A binder for this glyoxalase/bleomycin resistance protein/dioxygenase superfamily protein from Actinomycetes faced a mixed chemical problem. The site, built largely from strands, placed aromatic and aliphatic side chains among charged and polar ones, so that covering its nonpolar surface risked depriving neighbouring groups of water.

The target sequence was: MSEVHRDGGSERRAFPVLYTPQVTATVRFYERLGFSRRVQHPSEGEPEFVGMVRDSAELAVAHSDIPARQDVGSVAADGPFELFVLLGDVDGTVRELREQGVPVVREPFDMPWGERVATLADPSGNRVAVASPVDSTRS

The starting antibody Fv was: VH: QVQLQESGPGLVKPSETLSLTCAVSGYSLGSFVLVGWIRQPPGKGLEWIGSILIFYLTLYNPSLKSRVTISVDTSKNQFSLKLSSVTAADTAVYYCAGPGNWNKGFDNWGQGTLVTVSS VL: QSVLTQPPSVSAAPGQKVTISCSGSSSNIGKRSVSWYQQLPGTAPKKLIYDNNKRPSGIPDRFSGSKSGTSATLGITGLQTGDEADYYCGTRDSSDRLVFGGGTKLEIK

Predicted starting complex, target first:
Amino acid sequence: MSEVHRDGGSERRAFPVLYTPQVTATVRFYERLGFSRRVQHPSEGEPEFVGMVRDSAELAVAHSDIPARQDVGSVAADGPFELFVLLGDVDGTVRELREQGVPVVREPFDMPWGERVATLADPSGNRVAVASPVDSTRS
Amino acid sequence: QVQLQESGPGLVKPSETLSLTCAVSGYSLGSFVLVGWIRQPPGKGLEWIGSILIFYLTLYNPSLKSRVTISVDTSKNQFSLKLSSVTAADTAVYYCAGPGNWNKGFDNWGQGTLVTVSS
Amino acid sequence: QSVLTQPPSVSAAPGQKVTISCSGSSSNIGKRSVSWYQQLPGTAPKKLIYDNNKRPSGIPDRFSGSKSGTSATLGITGLQTGDEADYYCGTRDSSDRLVFGGGTKLEIK
């Protein structure tokens, strides 16, 4: 059983999504660093999204156009990546951080895969996508 | 060791929403993996309902797309199925399945849970 | 009506062999790998074959798979009474949606 105890951050609940017009070449670079492909889409031919793992480390490589195609509030990858951070309450976190002056690049939105995601900017302007489960009771 | 367990009401009234949860152990849904739901009406074949490539994409069976939602709760390591406006034709054994990828299918299936749509 | 076509049933005696066909199209089997599943009475499906011809750990080599063009075949040799089950082929369509055949009931007589 590889289940770990969930204690507010004992698991690594963050990972980068790397945006590139050169998905295959970027995937091969990370393969040379010991990452392997766990999933990809499309499953045949040139992939547009590849989830990669190395032991407990995870990252994804995604085509620059994917955010725009999924209507997720980000433009065709203006920056090279976003750091995804998994939280318990995105709406509450965004509300609190906005009060503290944190830029909100994209408001919370329900994503097709069942996560609610917002995008923040850190003090250096790096994009941070914060995500929590969609509340099934929300209309 | 990966285990999947379906749970939810076994009886649903017509026009209401069928709601099931799959609890996953032995592997994290806070990861890039494929999971899915498949159903089997009594005496009939397998029908794929939908799949999630977590953090990227949800795909649904076109015949069910207008009525189905699959979602993931990574904090509980569970994923769920909601099927709205059910009729007797939605009576089936419902299976959750995972982990998987597109090339290898699903490694594990839950034992299945019968959901009957009846007044 | 299934996207993938299988015979509704096949039968054979213990110790013999059978093949089960699965016919699709150039947009599914022709471009995508095929998996096969065994469903024993009252149980969940179990993966028998993936990636056209590979066996998961624990599946005996008397189960085999092949693909040619837009068709796939499951072969079972040395039939045992415990092989009496429904068998399904599965693959993906051009949008990576999962599709199954209608199933083939294997009867051991």

Binder residues carry the prefix H: (heavy chain) or L: (light chain), and target residues carry none; numbering is sequential along each chain rather than by an antibody scheme. All structures and effects on binding were computed, and none was measured. Each trial modified the best design so far, termed the parent sequence.

## Trial 1

H:Ser31Asp replaced a hydrogen-bond partner of Arg38 and Glu58, and H:Phe55Trp enlarged a ring lying against Phe15, Leu86 and Glu115. The variant was predicted to bind far worse and could not be placed reliably. Repulsion between the aspartate and Glu58 was a plausible cause, although the mutations were not separated.

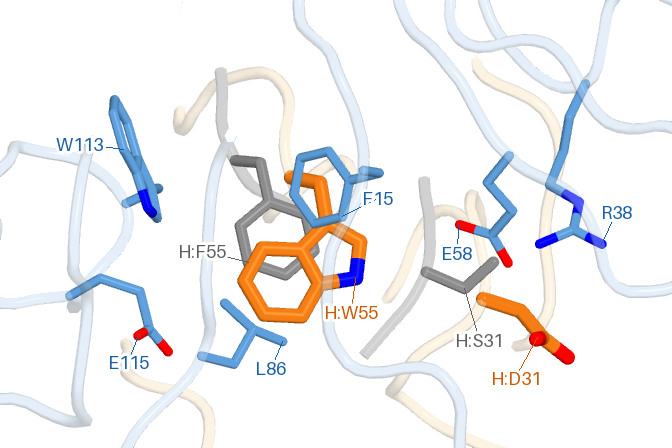
H:Ser31Asp and H:Phe55Trp overlaid on the parent pose, with old side chains gray, new ones orange and target residues, including Phe15, Arg38 and Glu58, blue. Dashes in these pictures mark polar contacts in a single prediction; some don't hold up in repeat predictions, and the text doesn't count them.

## Trial 2

H:Leu53Phe altered a CDR-H2 contact with Val39 and Phe49, while H:Trp102Ser removed a CDR-H3 indole that touched Gln40, His41 and Ser43 and hydrogen-bonded to the Gln40 backbone. Here the prediction was for better binding, and the variant became the parent sequence. H:Phe53 met Val39 and His41, H:Ser102 made no lasting contact, L:Ser33 gained hydrogen bonds to Glu44, and L:Asp96 reached Pro42. Removing the indole may have let the light chain settle closer, but either mutation could have been responsible.

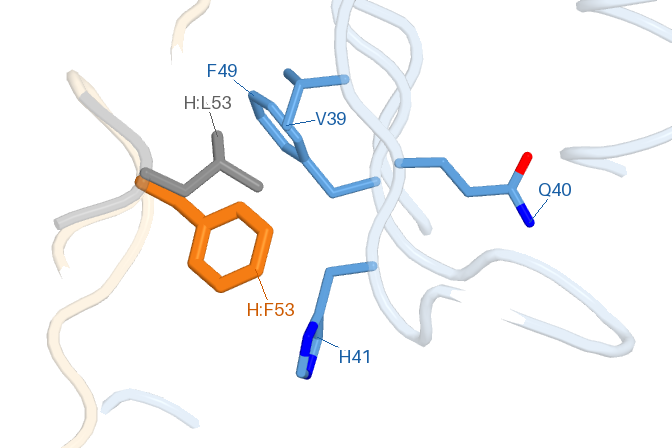
H:Leu53Phe beside Val39, Gln40, His41 and Phe49.

## Trial 3

H:Ser28Leu changed a CDR-H1 residue that grazed Arg13, and H:Ile52Val shortened a CDR-H2 side chain resting on Trp113. Carrying both, the binder formed a far weaker predicted interaction than the parent sequence. No dependable pose emerged, so reduced coverage of Trp113 remained a conjecture.

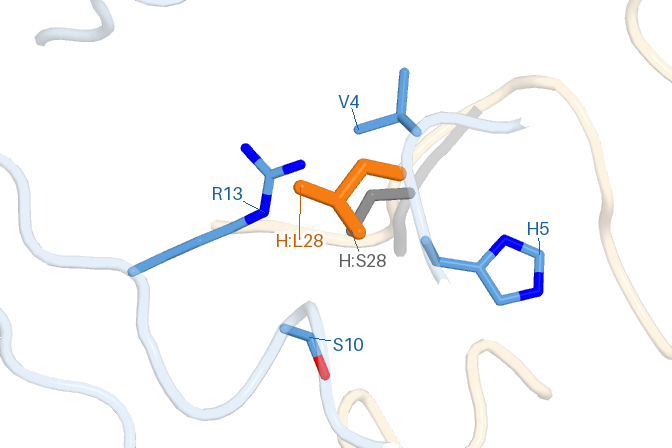
H:Ser28Leu overlaid on the parent pose near Val4, His5, Ser10 and Arg13.

## Trial 4

H:Leu34Phe and L:Arg32Trp replaced residues in marginal contact with Val39 and Glu44, respectively. The variant was predicted to bind far worse, and its placement was uncertain. Either ring may have been too bulky, or the positive charge near Glu44 may have mattered.

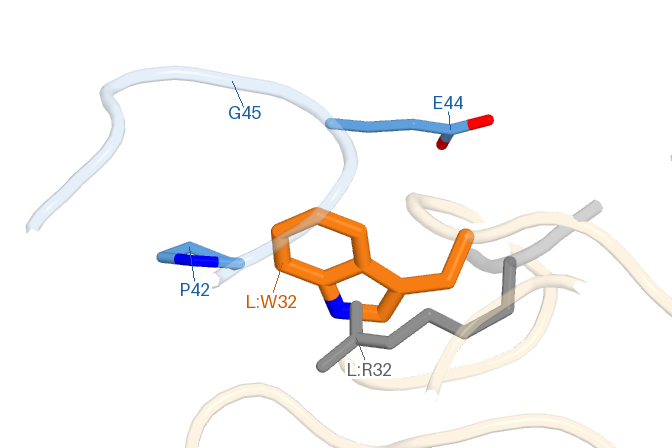
L:Arg32Trp near Pro42, Glu44 and Gly45.

## Trial 5

H:Tyr56Leu removed a CDR-H2 ring that contacted His41, Phe49 and Ile66. The computed result was weaker binding. Leucine kept these partners and the backbone hydrogen bond to Gln70, and new contacts appeared elsewhere, so the contact pattern did not explain the loss. A flat ring probably fitted against His41 and Phe49 better than a branched chain.

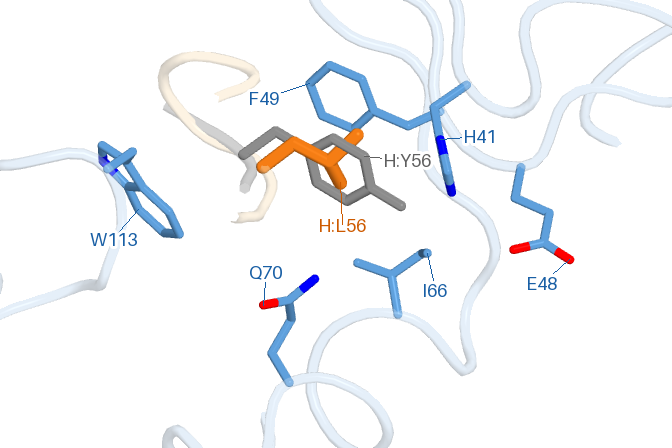
H:Tyr56Leu among His41, Phe49, Ile66 and Gln70.

## Trial 6

H:Phe32Ile changed a CDR-H1 residue surrounded by Phe15, Phe49, Gly51, Glu58, Leu59 and Ala60, and H:Phe55Trp enlarged the ring on Phe15, Leu86 and Glu115. With both, the modelled interaction roughly matched that of the parent sequence, which was retained. Isoleucine preserved most contacts and engaged Glu58 through a backbone hydrogen bond, while tryptophan added Phe84, Trp113 and Ala131. A gain at one position may have offset a loss at the other, or both may have been neutral.

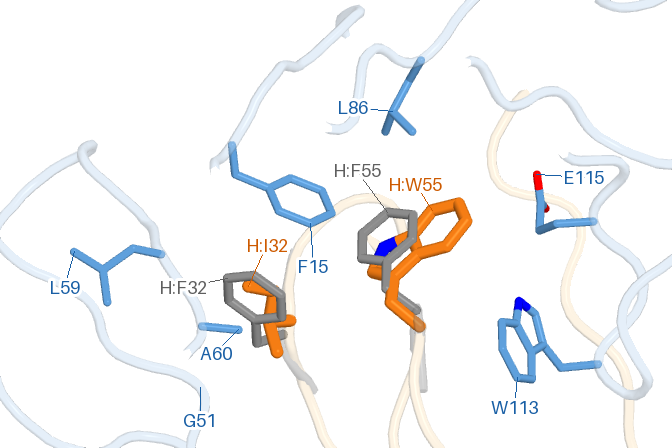
H:Phe32Ile and H:Phe55Trp with Phe15, Leu59, Ala60, Leu86 and Trp113.

## Trial 7

H:Ser31Thr added a methyl group to the partner of Arg38 and Glu58, and H:Leu57Asn made a CDR-H2 contact with His41 polar. The variant was predicted to bind far worse. Without a credible pose, crowding around the hydroxyl could not be distinguished from lost nonpolar packing.

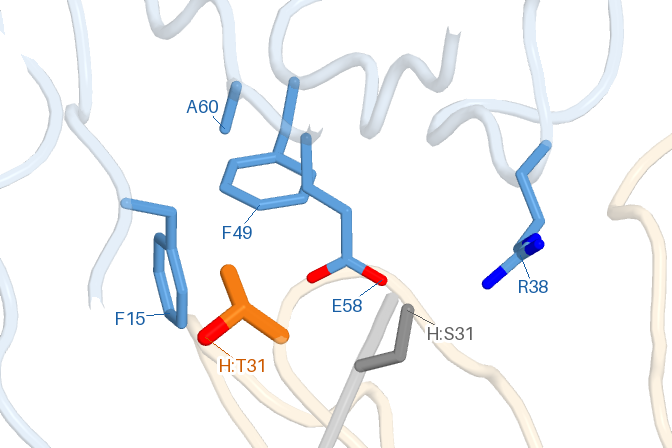
H:Ser31Thr overlaid on the parent pose near Phe15, Arg38 and Glu58.

## Trial 8

H:Ile54Thr altered a CDR-H2 residue with no persistent target contact. In this case predicted binding improved, and the mutation entered the parent sequence. Threonine also stayed clear of the target, leaving no direct explanation. A smaller, more polar residue may have suited the loop's conformation or solvent exposure.

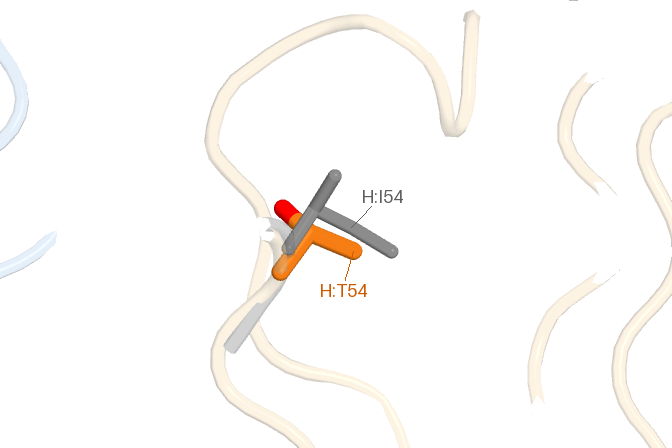
H:Ile54Thr, with no target residue near enough to be drawn.

## Trial 9

H:Phe53Leu reverted a residue touching His41. H:Tyr56Phe removed the hydroxyl from a residue that hydrogen-bonded to His41 and lay against it, Phe49 and Ile66. Carrying both, the binder formed a predicted interaction comparable to that of the parent sequence, and neither was kept. Leucine returned to Val39 and Phe49, while H:Phe56 retained the ring's packing and added Glu48. Together with trial 5, this suggested that the ring mattered more than its hydroxyl.

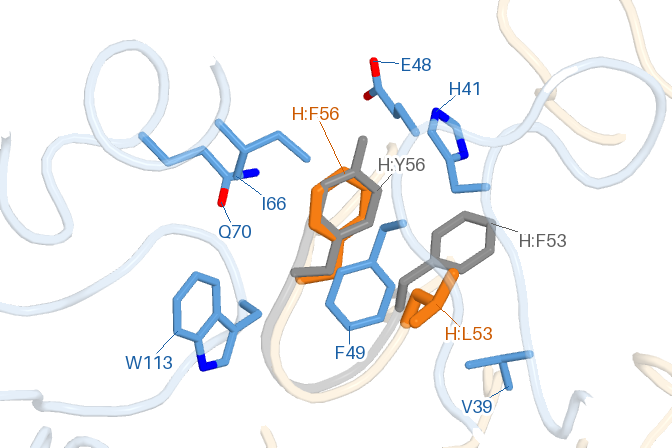
H:Phe53Leu and H:Tyr56Phe with Val39, His41, Glu48, Phe49 and Ile66.

## Trial 10

H:Leu34Ile changed a CDR-H1 residue brushing Val39, and H:Phe55Leu removed the ring on Phe15, Leu86 and Glu115. The variant was predicted to bind far worse. Isoleucine settled against Val39, but H:Leu55 no longer reached Glu115. H:Tyr27 also lost Arg38 and L:Ser33 lost its backbone bond to Glu44, although other hydrogen bonds formed. Leucine may have underfilled its pocket, or the β-branched isoleucine may have disturbed CDR-H1.

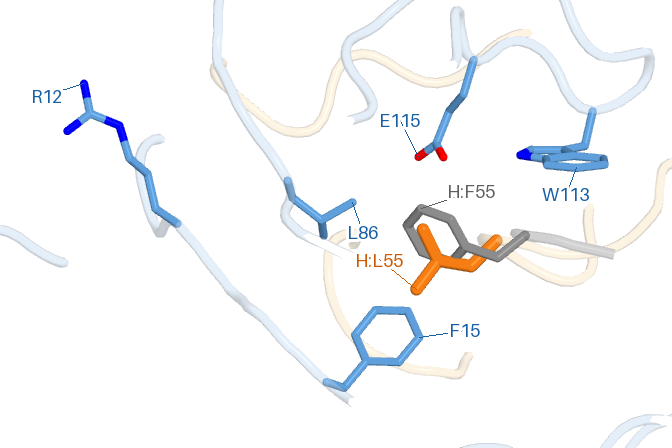
H:Phe55Leu near Phe15, Leu86, Trp113 and Glu115.

## Trial 11

H:Leu34Gln made the marginal neighbour of Val39 polar, while H:Phe55Trp extended the ring contacting Phe15, Leu86 and Glu115. For this pair the prediction was stronger binding, and both joined the parent sequence. Glutamine only skimmed Val39 and Ser43, whereas tryptophan added Phe84, Trp113 and Ala131. Among other shifts, H:Tyr56 gained a hydrogen bond to Glu48, and H:Tyr27 and H:Thr58 lost theirs to Arg38 and Pro112. Fuller packing plausibly helped, but the same indole contacts had brought no net gain in trial 6, so glutamine may also have contributed.

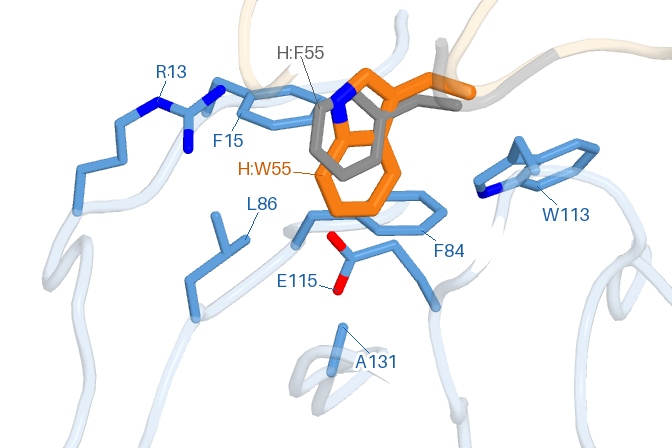
H:Phe55Trp among Phe15, Phe84, Leu86, Trp113, Glu115 and Ala131.

## Trial 12

H:Trp55Phe shrank the ring spanning that pocket, and L:Arg92Tyr replaced a CDR-L3 residue resting on Ser43. With both, the modelled interaction was weaker than that of the parent sequence. Phenylalanine lost only Ala131, tyrosine scarcely reached Ser43, and L:Asp96 lost its hydrogen bond to His41. Either looser packing or the missing charge could have been responsible.

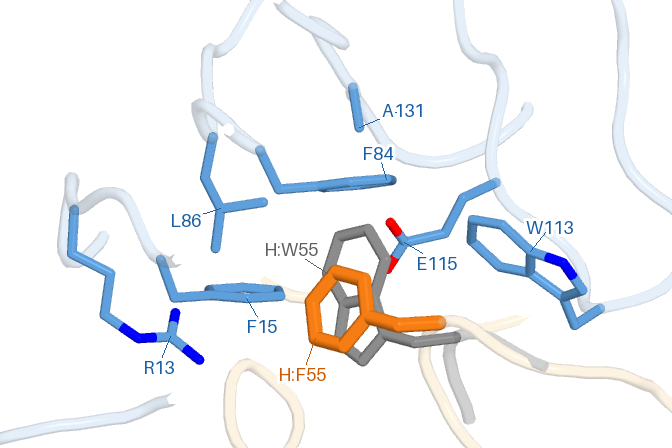
H:Trp55Phe with Phe15, Phe84, Leu86, Trp113 and Ala131.

## Trial 13

L:Arg92Tyr alone replaced the arginine against Ser43. The variant was predicted to bind worse, so this mutation might also have accounted for the preceding result. Tyrosine kept the contact, but L:Asp51 now lay close to the like-charged Glu44, and H:Tyr56 and H:Thr74 lost hydrogen bonds to Gln70 and Glu115. Arginine had probably tempered the local negative charge.

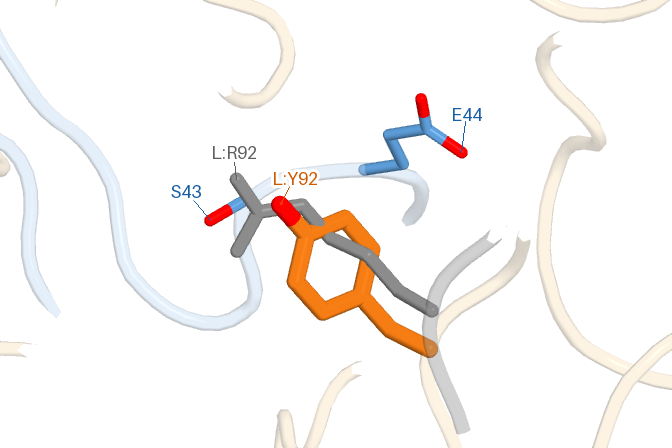
L:Arg92Tyr beside Ser43 and Glu44.

## Trial 14

H:Val33Ala trimmed a CDR-H1 side chain in glancing contact with Val39. Computed binding was about the same, and the parent sequence stood. Alanine touched Val39 just as lightly, suggesting that valine's extra methyl groups contributed little.

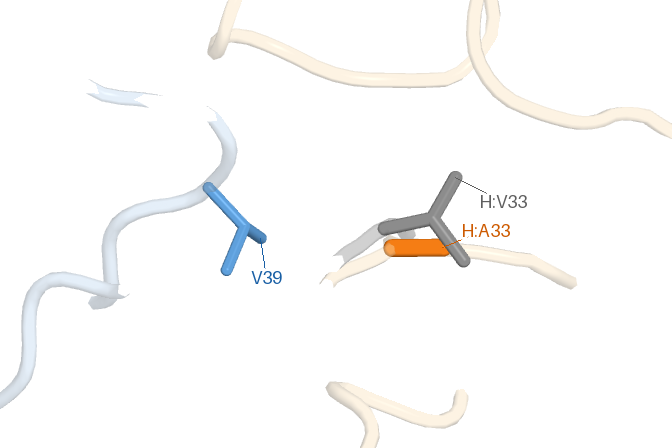
H:Val33Ala beside Val39.

## The resulting design

The best design came from trial 11. It carried H:Leu34Gln, H:Leu53Phe, H:Ile54Thr, H:Phe55Trp and H:Trp102Ser, had a confidently modelled interface, and was predicted to bind far better than the starting antibody.

Its sequence was: VH: QVQLQESGPGLVKPSETLSLTCAVSGYSLGSFVQVGWIRQPPGKGLEWIGSIFTWYLTLYNPSLKSRVTISVDTSKNQFSLKLSSVTAADTAVYYCAGPGNSNKGFDNWGQGTLVTVSS VL: QSVLTQPPSVSAAPGQKVTISCSGSSSNIGKRSVSWYQQLPGTAPKKLIYDNNKRPSGIPDRFSGSKSGTSATLGITGLQTGDEADYYCGTRDSSDRLVFGGGTKLEIK

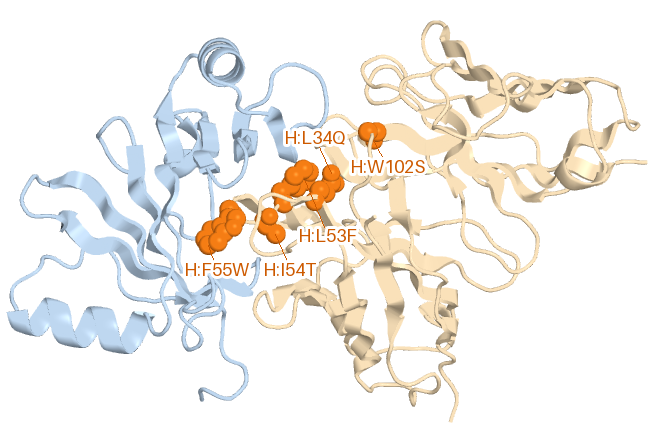
The final complex, with the target pale blue, the binder pale orange and side chains differing from the start as orange spheres.

The predictions favored a largely aromatic heavy-chain core: H:Phe32 against Phe15 and Phe49, H:Trp55 in the pocket lined by Phe84, Leu86 and Trp113, and a ring at H:56 against His41 and Phe49. H:Ile52 and H:Phe53 supplied further packing. In paired mutations, H:32 and H:53 tolerated aliphatic residues, and the advantage of tryptophan at H:55 was never isolated. Threonine was preferred to isoleucine at H:54 despite making no lasting contact.

Around this core, the favored design kept polar partners: H:Ser31 for Glu58, L:Ser33 for Glu44, L:Asp96 for His41 and Ser43, and arginines at L:32 and L:92 beside the Ser43–Glu44 loop. The clearest substitutions to avoid were leucine at H:56 and tyrosine at L:92. Less certainly, because they were tested only in pairs, the predictions disfavored replacing H:Ser31, shrinking H:Ile52, placing leucine at H:28 or H:55, making H:Leu57 polar, and introducing phenylalanine or isoleucine at H:34 or tryptophan at L:32.